# Shaping a nanobody against a MOSC domain

An arginine on a strand of the target, a MOSC domain-containing protein from Alphaproteobacteria, sat where the CDR1 and CDR2 loops of a 126-residue nanobody came together. Arginine offers a binder both a charged tip and a long stem to lean on. All structures and outcomes here were computed, with predicted complexes judged at their interface, and none was measured.

Target sequence: MPQLTALTRFPVKGFGPDRLDRADLKPGHTLPFDRAWAIENGPGDFDPAHPAHVKKKHFLMLAGQTDLAQLQTRCDTAGRGFTTRWPDGESITVALDDAASHGPLFARLETLLGEQVRGALRFAHIPGQALTDIPYPHVSLINAASVRDLETRTGHAIDPIRFRGNLLIDGVEPWAEFDWLGRDIRIGDVKLRGQSRIRRCVATSINPDTARRDIDLPAALMAHYGHADCGIYMSVETSGAVTIGDGVELPGPGQA

Starting nanobody: EVQLQASGGGLVQAGGSLRLSCAASGRTFSIYSTAWFRQAPGKEREFVTAINLSTGSKSYTDSVKGRFTISRDNAKNTVYLEMNSLKPEDTAVYYCATTEDDEFIGFLDDDEYTYWGQGTQVTVSS

The two are predicted to dock like this:
């Protein structure tokens, strides 16, 4: 039975998942608070009103700061309280929109990242879609069966969270999601349209438990399938809520 | 692991056209986005355009919109920049660059790009 099995957002660029039970989706939007924040690594001229003109900014990112994968993260319902859980069991909560609260997190990040910190850290809030290079906000979908096929071919355990997808589905044939481009699926009451495959980058090679690069996933994809794609971007076509356990209605035979 | 070769520069009269090429070798499948930057004498390197290799989405700085077109040929691992209606202020060394970060933010600073090609000179005479 095709169904939604996990629902995840990533409120701060480069940081770990915030797992959800339910999310409200709207056309033209990603999941609420998904990639809504980033951390500037040193002083910059980022202007939230004109994010397309960012010239001298450098943000923390997972591919450049792999130790960030060690952190478990959570964002509260309002999308303002951001909690990190560290390998030693310490939890640090900050209010994303209150700079006075950020000190303990940044001090701990400075220790973790060492010389990779190039100057004072600062949260940057980006209205809308400006923290992404996609022209329209999308959600991402991962098919668990496709990841299991990759596990089988590589002989390596592969957590689907490596692909940092918003929607994890199961009960569908491996790689069937690649046939949904230009076509609609329905999850619960929400209609979504397939837009493109997702080309995977080196960040997928970072083990989410150890923070180490243990398997070269882009290379493995290329070796076994002739491409480095896993998952698809989808646009939200109708407003509504999705909830873990919702059925997934696949494209009908006449949708081609 | 990725090597980039930029080519196609030259001298052209104002109003003319050029096509730049950025050929990639090595781990080309790991490239998430390819961008063009340019640097005029005495100025800082600035973003010109980028293409996302997953979505095909394209971004342009305002001064080149409508005149420049970025495109890709995945079979040749090459990204092109078609430059039309060239102006003297387009004179610069043009660099192609790639990033492997799939959480790429907007029109990023050149510090966000991992691999860089050698520049190719474009000179537009009045």
């Amino acid at each position: 039975m095709p169904q939604l099995t996990a629902l995840t957002r990533f409120p701060v660029k480069g940081f770990g998942p915030d797992r959800l039970d339910r999310a409200d989706l709207k056309p033209g939007h990603t999941l609420p608070f998904d990639r809504a924040w980033a951390i500037e690594n040193g002083p910059g001229d980022f202007d939230p009103a004109h994010p397309a003109h960012v010239k001298k900014k450098h943000f923390l990112m997972l591919a450049g700061q792999t130790d960030l994968a060690q952190l478990q993260t959570r964002c509260d319902t309002a999308g303002r309280g951001f909690t990190t859980r560290w390998p030693d069991g310490e939890s640090i909560t900050v209010a994303l929109d209150d700079a006075a609260s950020h000190g303990p997190l940044f001090a701990r990040l400075e220790t973790l990242l060492g010389e990779q910190v190039r100057g004072a850290l600062r949260f940057a809030h980006i209205p809308g879609q400006a923290l992404t290079d996609i022209p329209y906000p999308h959600v991402s979908l991962i098919n668990a069966a496709s990841v299991r096929d990759l596990e089988t071919r590589t002989g390596h355990a592969i957590d689907p969270i490596r692909f940092r997808g918003n929607l994890l589905i199961d009960g569908v044939e491996p790689w069937a999601e690649f046939d949904w481009l230009g076509r609609d699926i329905r999850i619960g009451d929400v209609k979504l349209r397939g837009q493109s495959r997702i080309r995977r980058c080196v960040a997928t090679s970072i083990n989410p438990d150890t923070a180490r690069r243990d398997i070269d996933l882009p290379a493995a994809l290329m070796a076994h399938y002739g491409h480095a794609d896993c998952g698809i971007y989808m646009s939200v076509e109708t407003s509504g809520a999705v909830t873990i356990g919702d059925g997934v209605e696949l494209p009908g035979p006449g949708q081609a | 692991e990725v090597q980039l070769q930029a080519s196609g520069g030259g001298l052209v009269q104002a109003g003319g056209s050029l096509r730049l090429s950025c050929a990639a070798s090595g781990r080309t499948f790991s490239i998430y986005s390819t961008a063009w930057f340019r640097q005029a004498p005495g100025k800082e390197r600035e973003f010109v355009t980028a293409i996302n290799l997953s979505t095909g989405s394209k971004s342009y700085t305002d001064s080149v919109k409508g005149r420049f077109t970025i495109s890709r040929d995945n079979a040749k691992n090459t990204v092109y920049l078609e430059m039309n209606s060239l102006k003297p202020e387009d004179t610069a060394v043009y660099y192609c660059a790639t990033t492997e970060d799939d959480e790429f933010i907007g029109f990023l600073d050149d510090d966000e790009y991992t691999y860089w090609g050698q520049g190719t000179q474009v000179t537009v005479s009045s």

Numbering runs sequentially along each chain, without antibody conventions. The arginine was target R199, and nearby the binder's F29 rested on target P218, A219, M222 and A228. CDR2 reached the target loop around D133, while CDR3 met a basic region including target K13 and K55 to K57. A script chose the changes, applying each set to the best design so far, called the template.

## CDR1 and the patch around target M222

The variant carrying F29G, D102E and G106N underperformed the template in predicted binding. Its placement was too uncertain to read new contacts. Glycine removed the ring that had covered the target's M222 patch, and glutamate lengthened the acid that had paired with target R200. Binder G106 had only grazed the D133 loop. Any of these changes could have contributed.

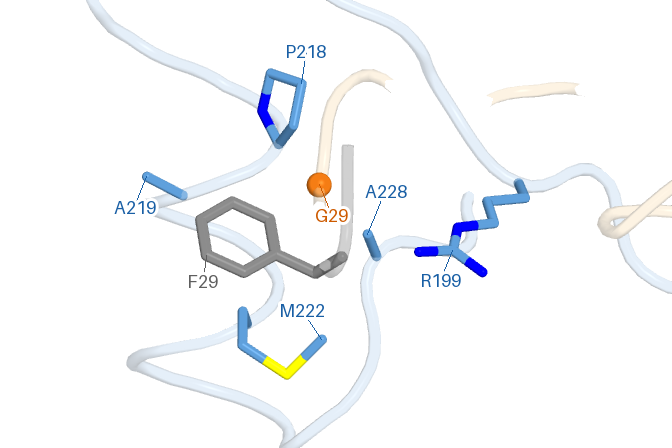
F29G beside target R199, P218, A219, M222 and A228, with the old side chain in gray, the new one in orange and target residues in blue. In every panel, a dashed line is a polar contact in that particular model; some don't hold up in repeat predictions, and the text doesn't count them.

F29V with S54H appeared strongly detrimental to predicted binding. Again, no reliable pose emerged. Valine is nonpolar but may have been too short to cover the same patch, while histidine replaced a small CDR2 serine that had hydrogen-bonded to the backbone of target R199.

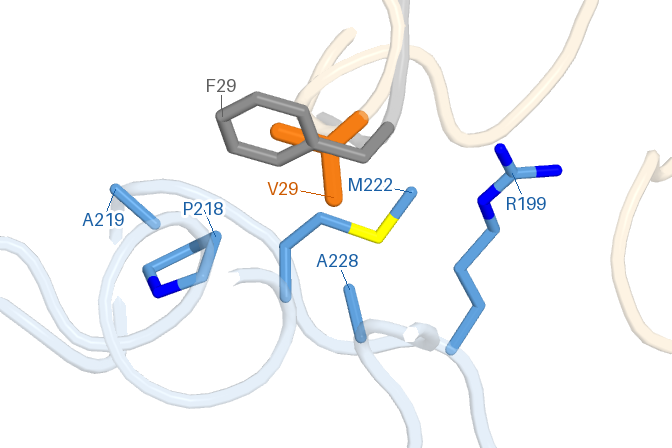
F29V near target P218, A219, M222 and A228, with the variant laid onto the earlier design's pose.

## CDR3 and the basic region

Under I105Q and D111L, predicted affinity held steady. Binder I105 had nestled against target K13, F59 and L131, whereas glutamine only brushed target R35. Binder L111 kept the aspartate's contact with target H58 and added K56. The pose shifted, and binder D109 let go of target K57. Gains and losses may have balanced, and the template stayed.

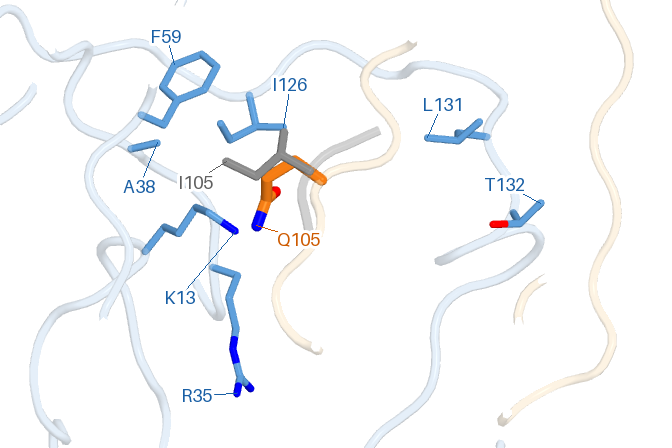
I105Q among target K13, R35, F59 and L131.

A variant with I31N, S54L and E103D fell far behind the template in modelled binding. It could not be placed with confidence. Binder E103 had formed salt bridges with target R35 and R164, which a shorter aspartate might struggle to reach. Leucine also removed the hydroxyl at binder position 54. I31 had bonded to target R199 through its backbone, so the role of its side chain was unclear.

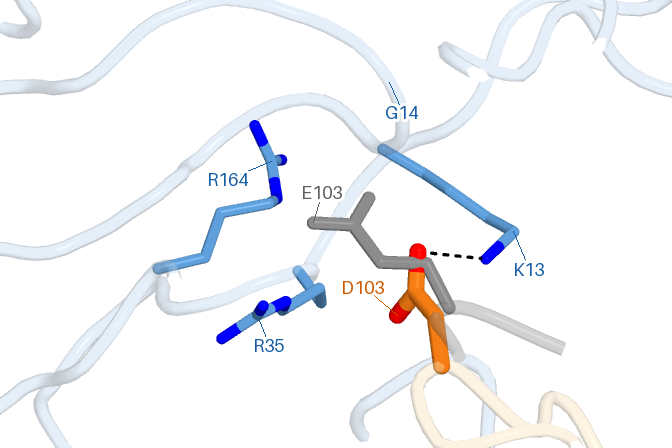
E103D near target K13, G14, R35 and R164.

## CDR2 between target R199 and the D133 loop

S54F with F107Q looked detrimental to predicted binding. The model gave no dependable pose. Binder F107 had made only glancing contact with target A52 and V54, while S54 had sat directly against target R199. Crowding by a ring at position 54 was plausible but could not be separated from the other change.

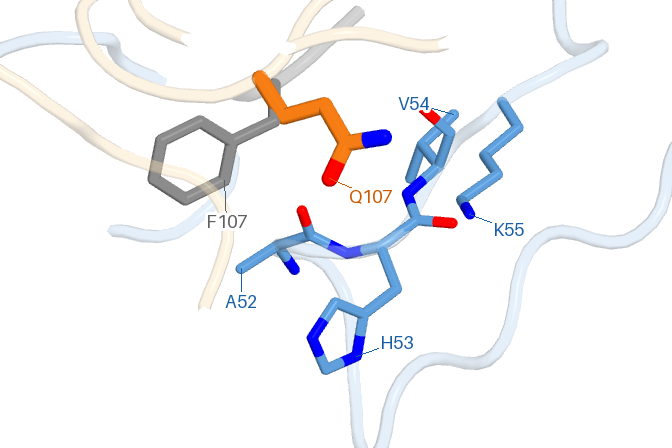
F107Q near target A52, H53, V54 and K55, with the variant laid onto the earlier design's pose.

With Y32Q and S57Y, predicted affinity went up. In CDR1, Y32 had hardly reached the target, but glutamine lay against target R199 and C201 and hydrogen-bonded to the backbone of R200. In CDR2, S57 had touched only target P135, whereas tyrosine also covered D133 and bonded to its backbone. These gains apparently outweighed the CDR3 contacts lost at target R164 and K57. This variant became the template.

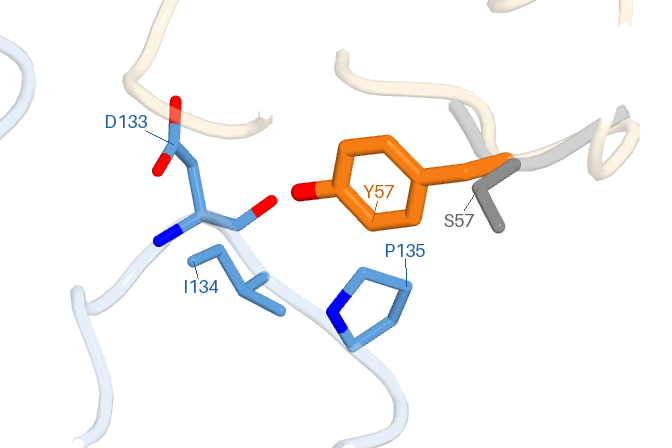
S57Y against target D133, I134 and P135.

The variant carrying I31Q, S54L and E103W did far worse than this template in predicted binding. The nanobody adopted a different pose, and positions 31 and 54 lost their bonds to target R199. Binder L54 met target L181 instead. W103, replacing a glutamate that now only grazed target K13, lay on L181 and R197 and bonded through its backbone to S196. The new contacts seemed a poor substitute for the original arrangement.

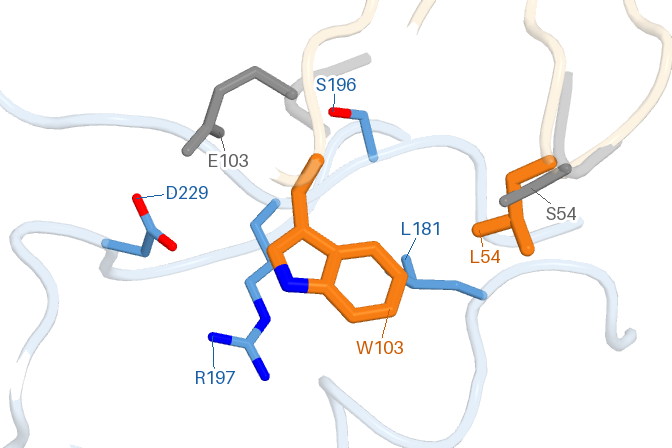
E103W and S54L near target L181, S196 and R197, with the old binder laid onto the new pose.

T28Y, S54E and Y57R together appeared to weaken modelled binding. Binder position 28 kept its backbone bond to target R199, but E54 traded the serine's bond there for one to Y233. Binder R57 gave up the tyrosine's hold on target D133 and P135, only skimming nearby residues. The pose shifted and binder Q32 lost its bond to target R200, losses that a new salt bridge from binder D109 to target K55 apparently did not offset.

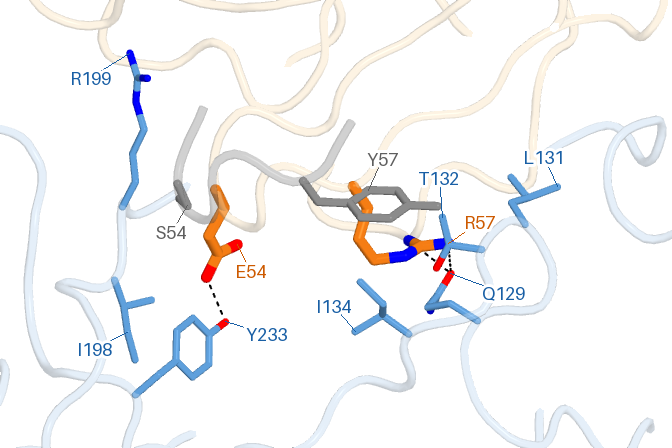
Y57R and S54E near target Q129, L131, T132, R199 and Y233.

## Where CDR1 and CDR2 meet the target

Under F29Y, N52H and L53W, predicted affinity rose sharply. Binder Y29 kept a ring on the target's M222 patch and made a backbone bond to R199 that F29 lacked in the template. H52 reached target I134, where asparagine had made no lasting contact. W53 took over from leucine against target R199, offering a flat face well suited to arginine.

Elsewhere, binder F104 gained a backbone-to-backbone bond with target D133, and binder T55 reached target Y136. No single change could take the credit, and all were carried into the new template.

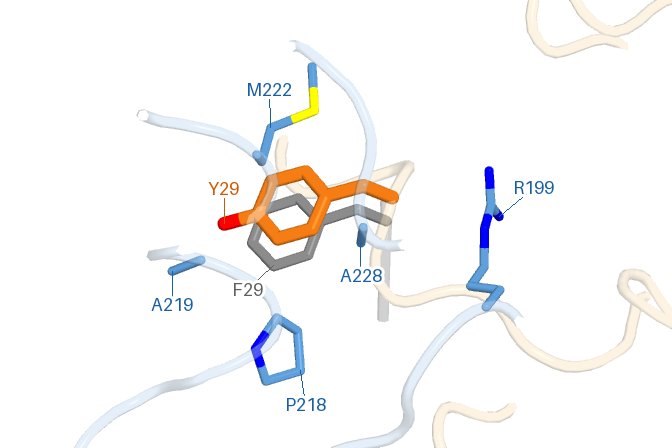
F29Y beside target R199, P218, A219, M222 and A228.

## CDR3 along the D133 loop and the lysines

The variant with I31Q and F104K underperformed the template in computed binding. Binder Q31 preserved the backbone bond to target R199. F104 had rested its ring on target I134 and Y233 while its backbone bonded to T132 and D133, but lysine left all of these for target M61. The pose shifted, breaking the salt bridge from binder D101 to target K56. The ring may have been holding this stretch of CDR3 in place.

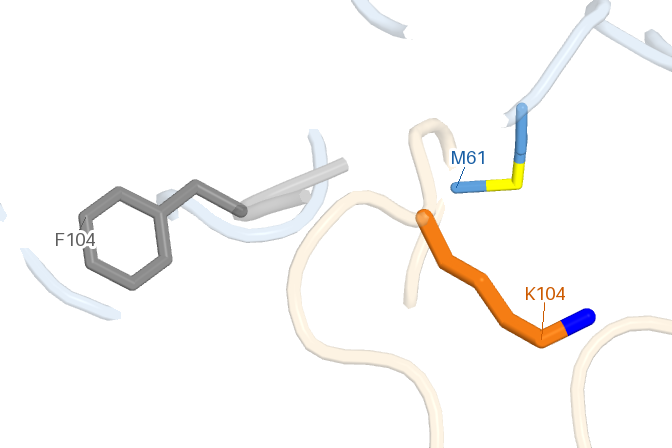
F104K near target M61, with the old binder laid onto the new pose.

R27N, L108F and E112R proved highly unfavorable to predicted binding. Binder N27 lost the arginine's salt bridge to target D216. Binder E112 had paired with target K56, whereas R112 brought a positive charge close to target K13. F108 touched target D133 just as leucine had. In the shifted pose, binder D101 switched from target K56 to K13. Disrupted charge pairing was the likeliest explanation.

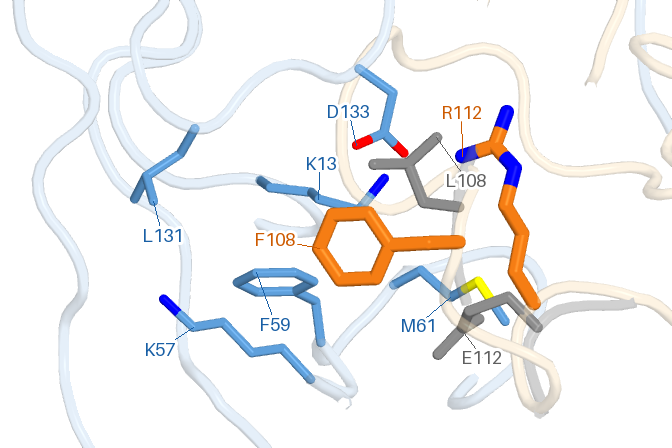
E112R and L108F near target K13, K57 and D133, with the old binder laid onto the new pose.

Under I31Y, H52P and F104L, modelled affinity dropped steeply. Binder Y31 still bonded to target R199, and P52 still touched I134. Leucine at 104 lay on target T132 and Y136, but lost the ring's contacts with I134 and Y233 along with the backbone bonds. Binder F107 also lost its bond to target D133. Being nonpolar seemed insufficient at 104, although proline may also have distorted CDR2.

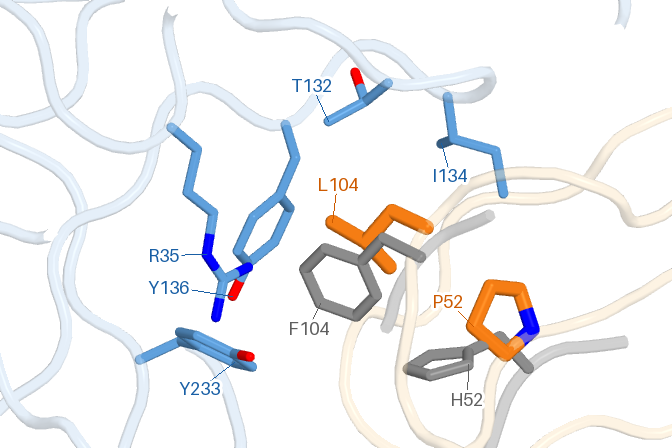
F104L and H52P near target T132, I134, Y136 and Y233.

A variant carrying Y57L and F104P trailed the template in predicted binding. Binder L57 kept the tyrosine's contacts with target I134 and P135. P104, with neither an aromatic ring nor a backbone NH, left the D133 loop and scarcely touched target K13. The pose shifted and binder D101 lost target K56, so the contacts pointed more toward position 104 than 57.

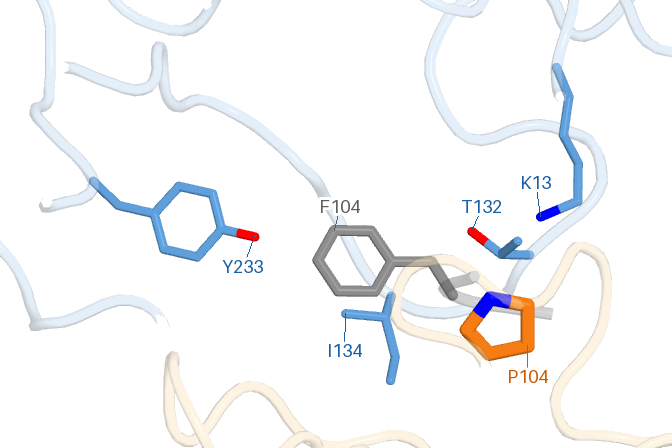
F104P near target K13, T132, I134 and Y233.

I31D, F104R and L108S appeared very damaging to predicted binding. The pose was too uncertain to interpret. Arginine replaced the ring on target I134 and Y233, serine shortened the side chain resting on target D133, and aspartate put a charge into CDR1. Their separate effects remained unknown.

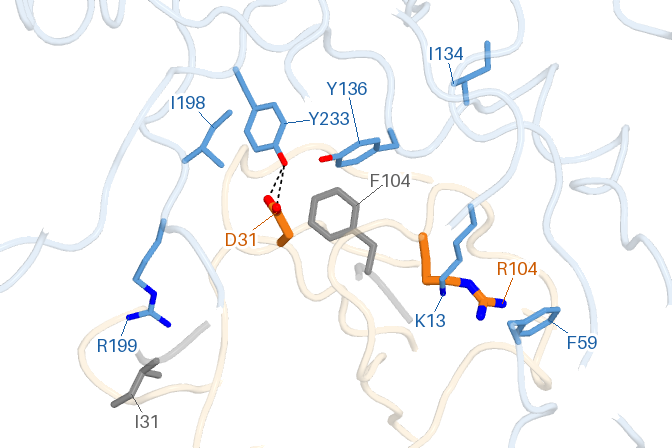
F104R and I31D near target I134, Y136, R199 and Y233.

## The M222 patch and target K13

With Y29G and E103D, predicted affinity went down markedly. Binder G29 made only faint contact with the patch that tyrosine had covered, and lost the backbone bond to target R199. Binder D103 kept the glutamate's contacts with target K56 and M61, and exchanged a backbone bond to K13 for a salt bridge. The missing ring was therefore the more likely cause.

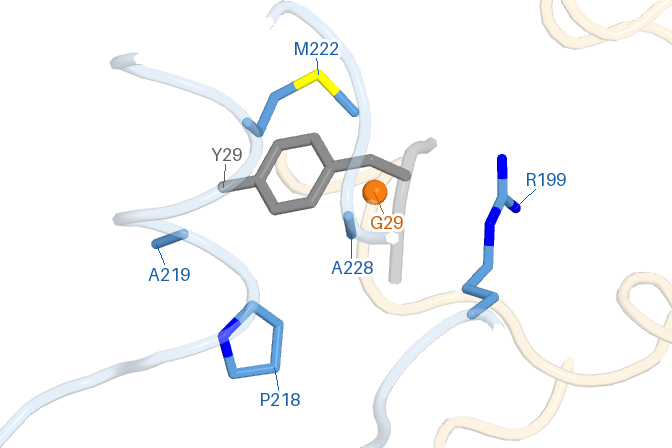
Y29G beside target R199, P218, A219, M222 and A228.

## The interface as a whole

The best design carried F29Y, Y32Q, N52H, L53W and S57Y. It was predicted to bind far better than the starting nanobody, with a confidently modelled interface.

Final nanobody: EVQLQASGGGLVQAGGSLRLSCAASGRTYSIQSTAWFRQAPGKEREFVTAIHWSTGYKSYTDSVKGRFTISRDNAKNTVYLEMNSLKPEDTAVYYCATTEDDEFIGFLDDDEYTYWGQGTQVTVSS

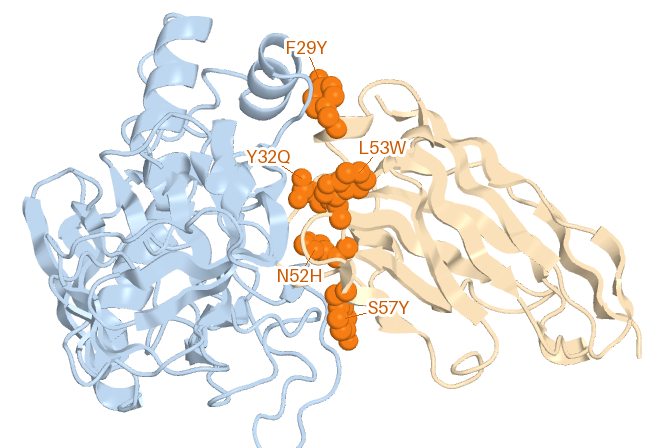
The final complex, with the target in pale blue, the binder in pale orange and the side chains that differ from the start as orange spheres.

Because changes always came in groups, preferences at single positions remained inferences. The predictions favored aromatic rings at binder position 29, over the target's M222 patch, and at 104, against target I134 and Y233. Around target R199 and R200, they favored binder W53, a hydrogen-bonding Q32 and a small S54. Binder H52 and Y57 suited the target's I134 and P135.

The CDR3 changes had left the original sequence of that loop in place, with acidic D101, D111 and E112 facing the target's lysines, while binder R27 paired with target D216. Every variant that replaced binder I31 or E103 also fared worse, though the contacts did not consistently explain why. Above all, the predictions argued against shrinking position 29, enlarging 54, removing the ring at 104, or presenting a positive charge to the target's basic region.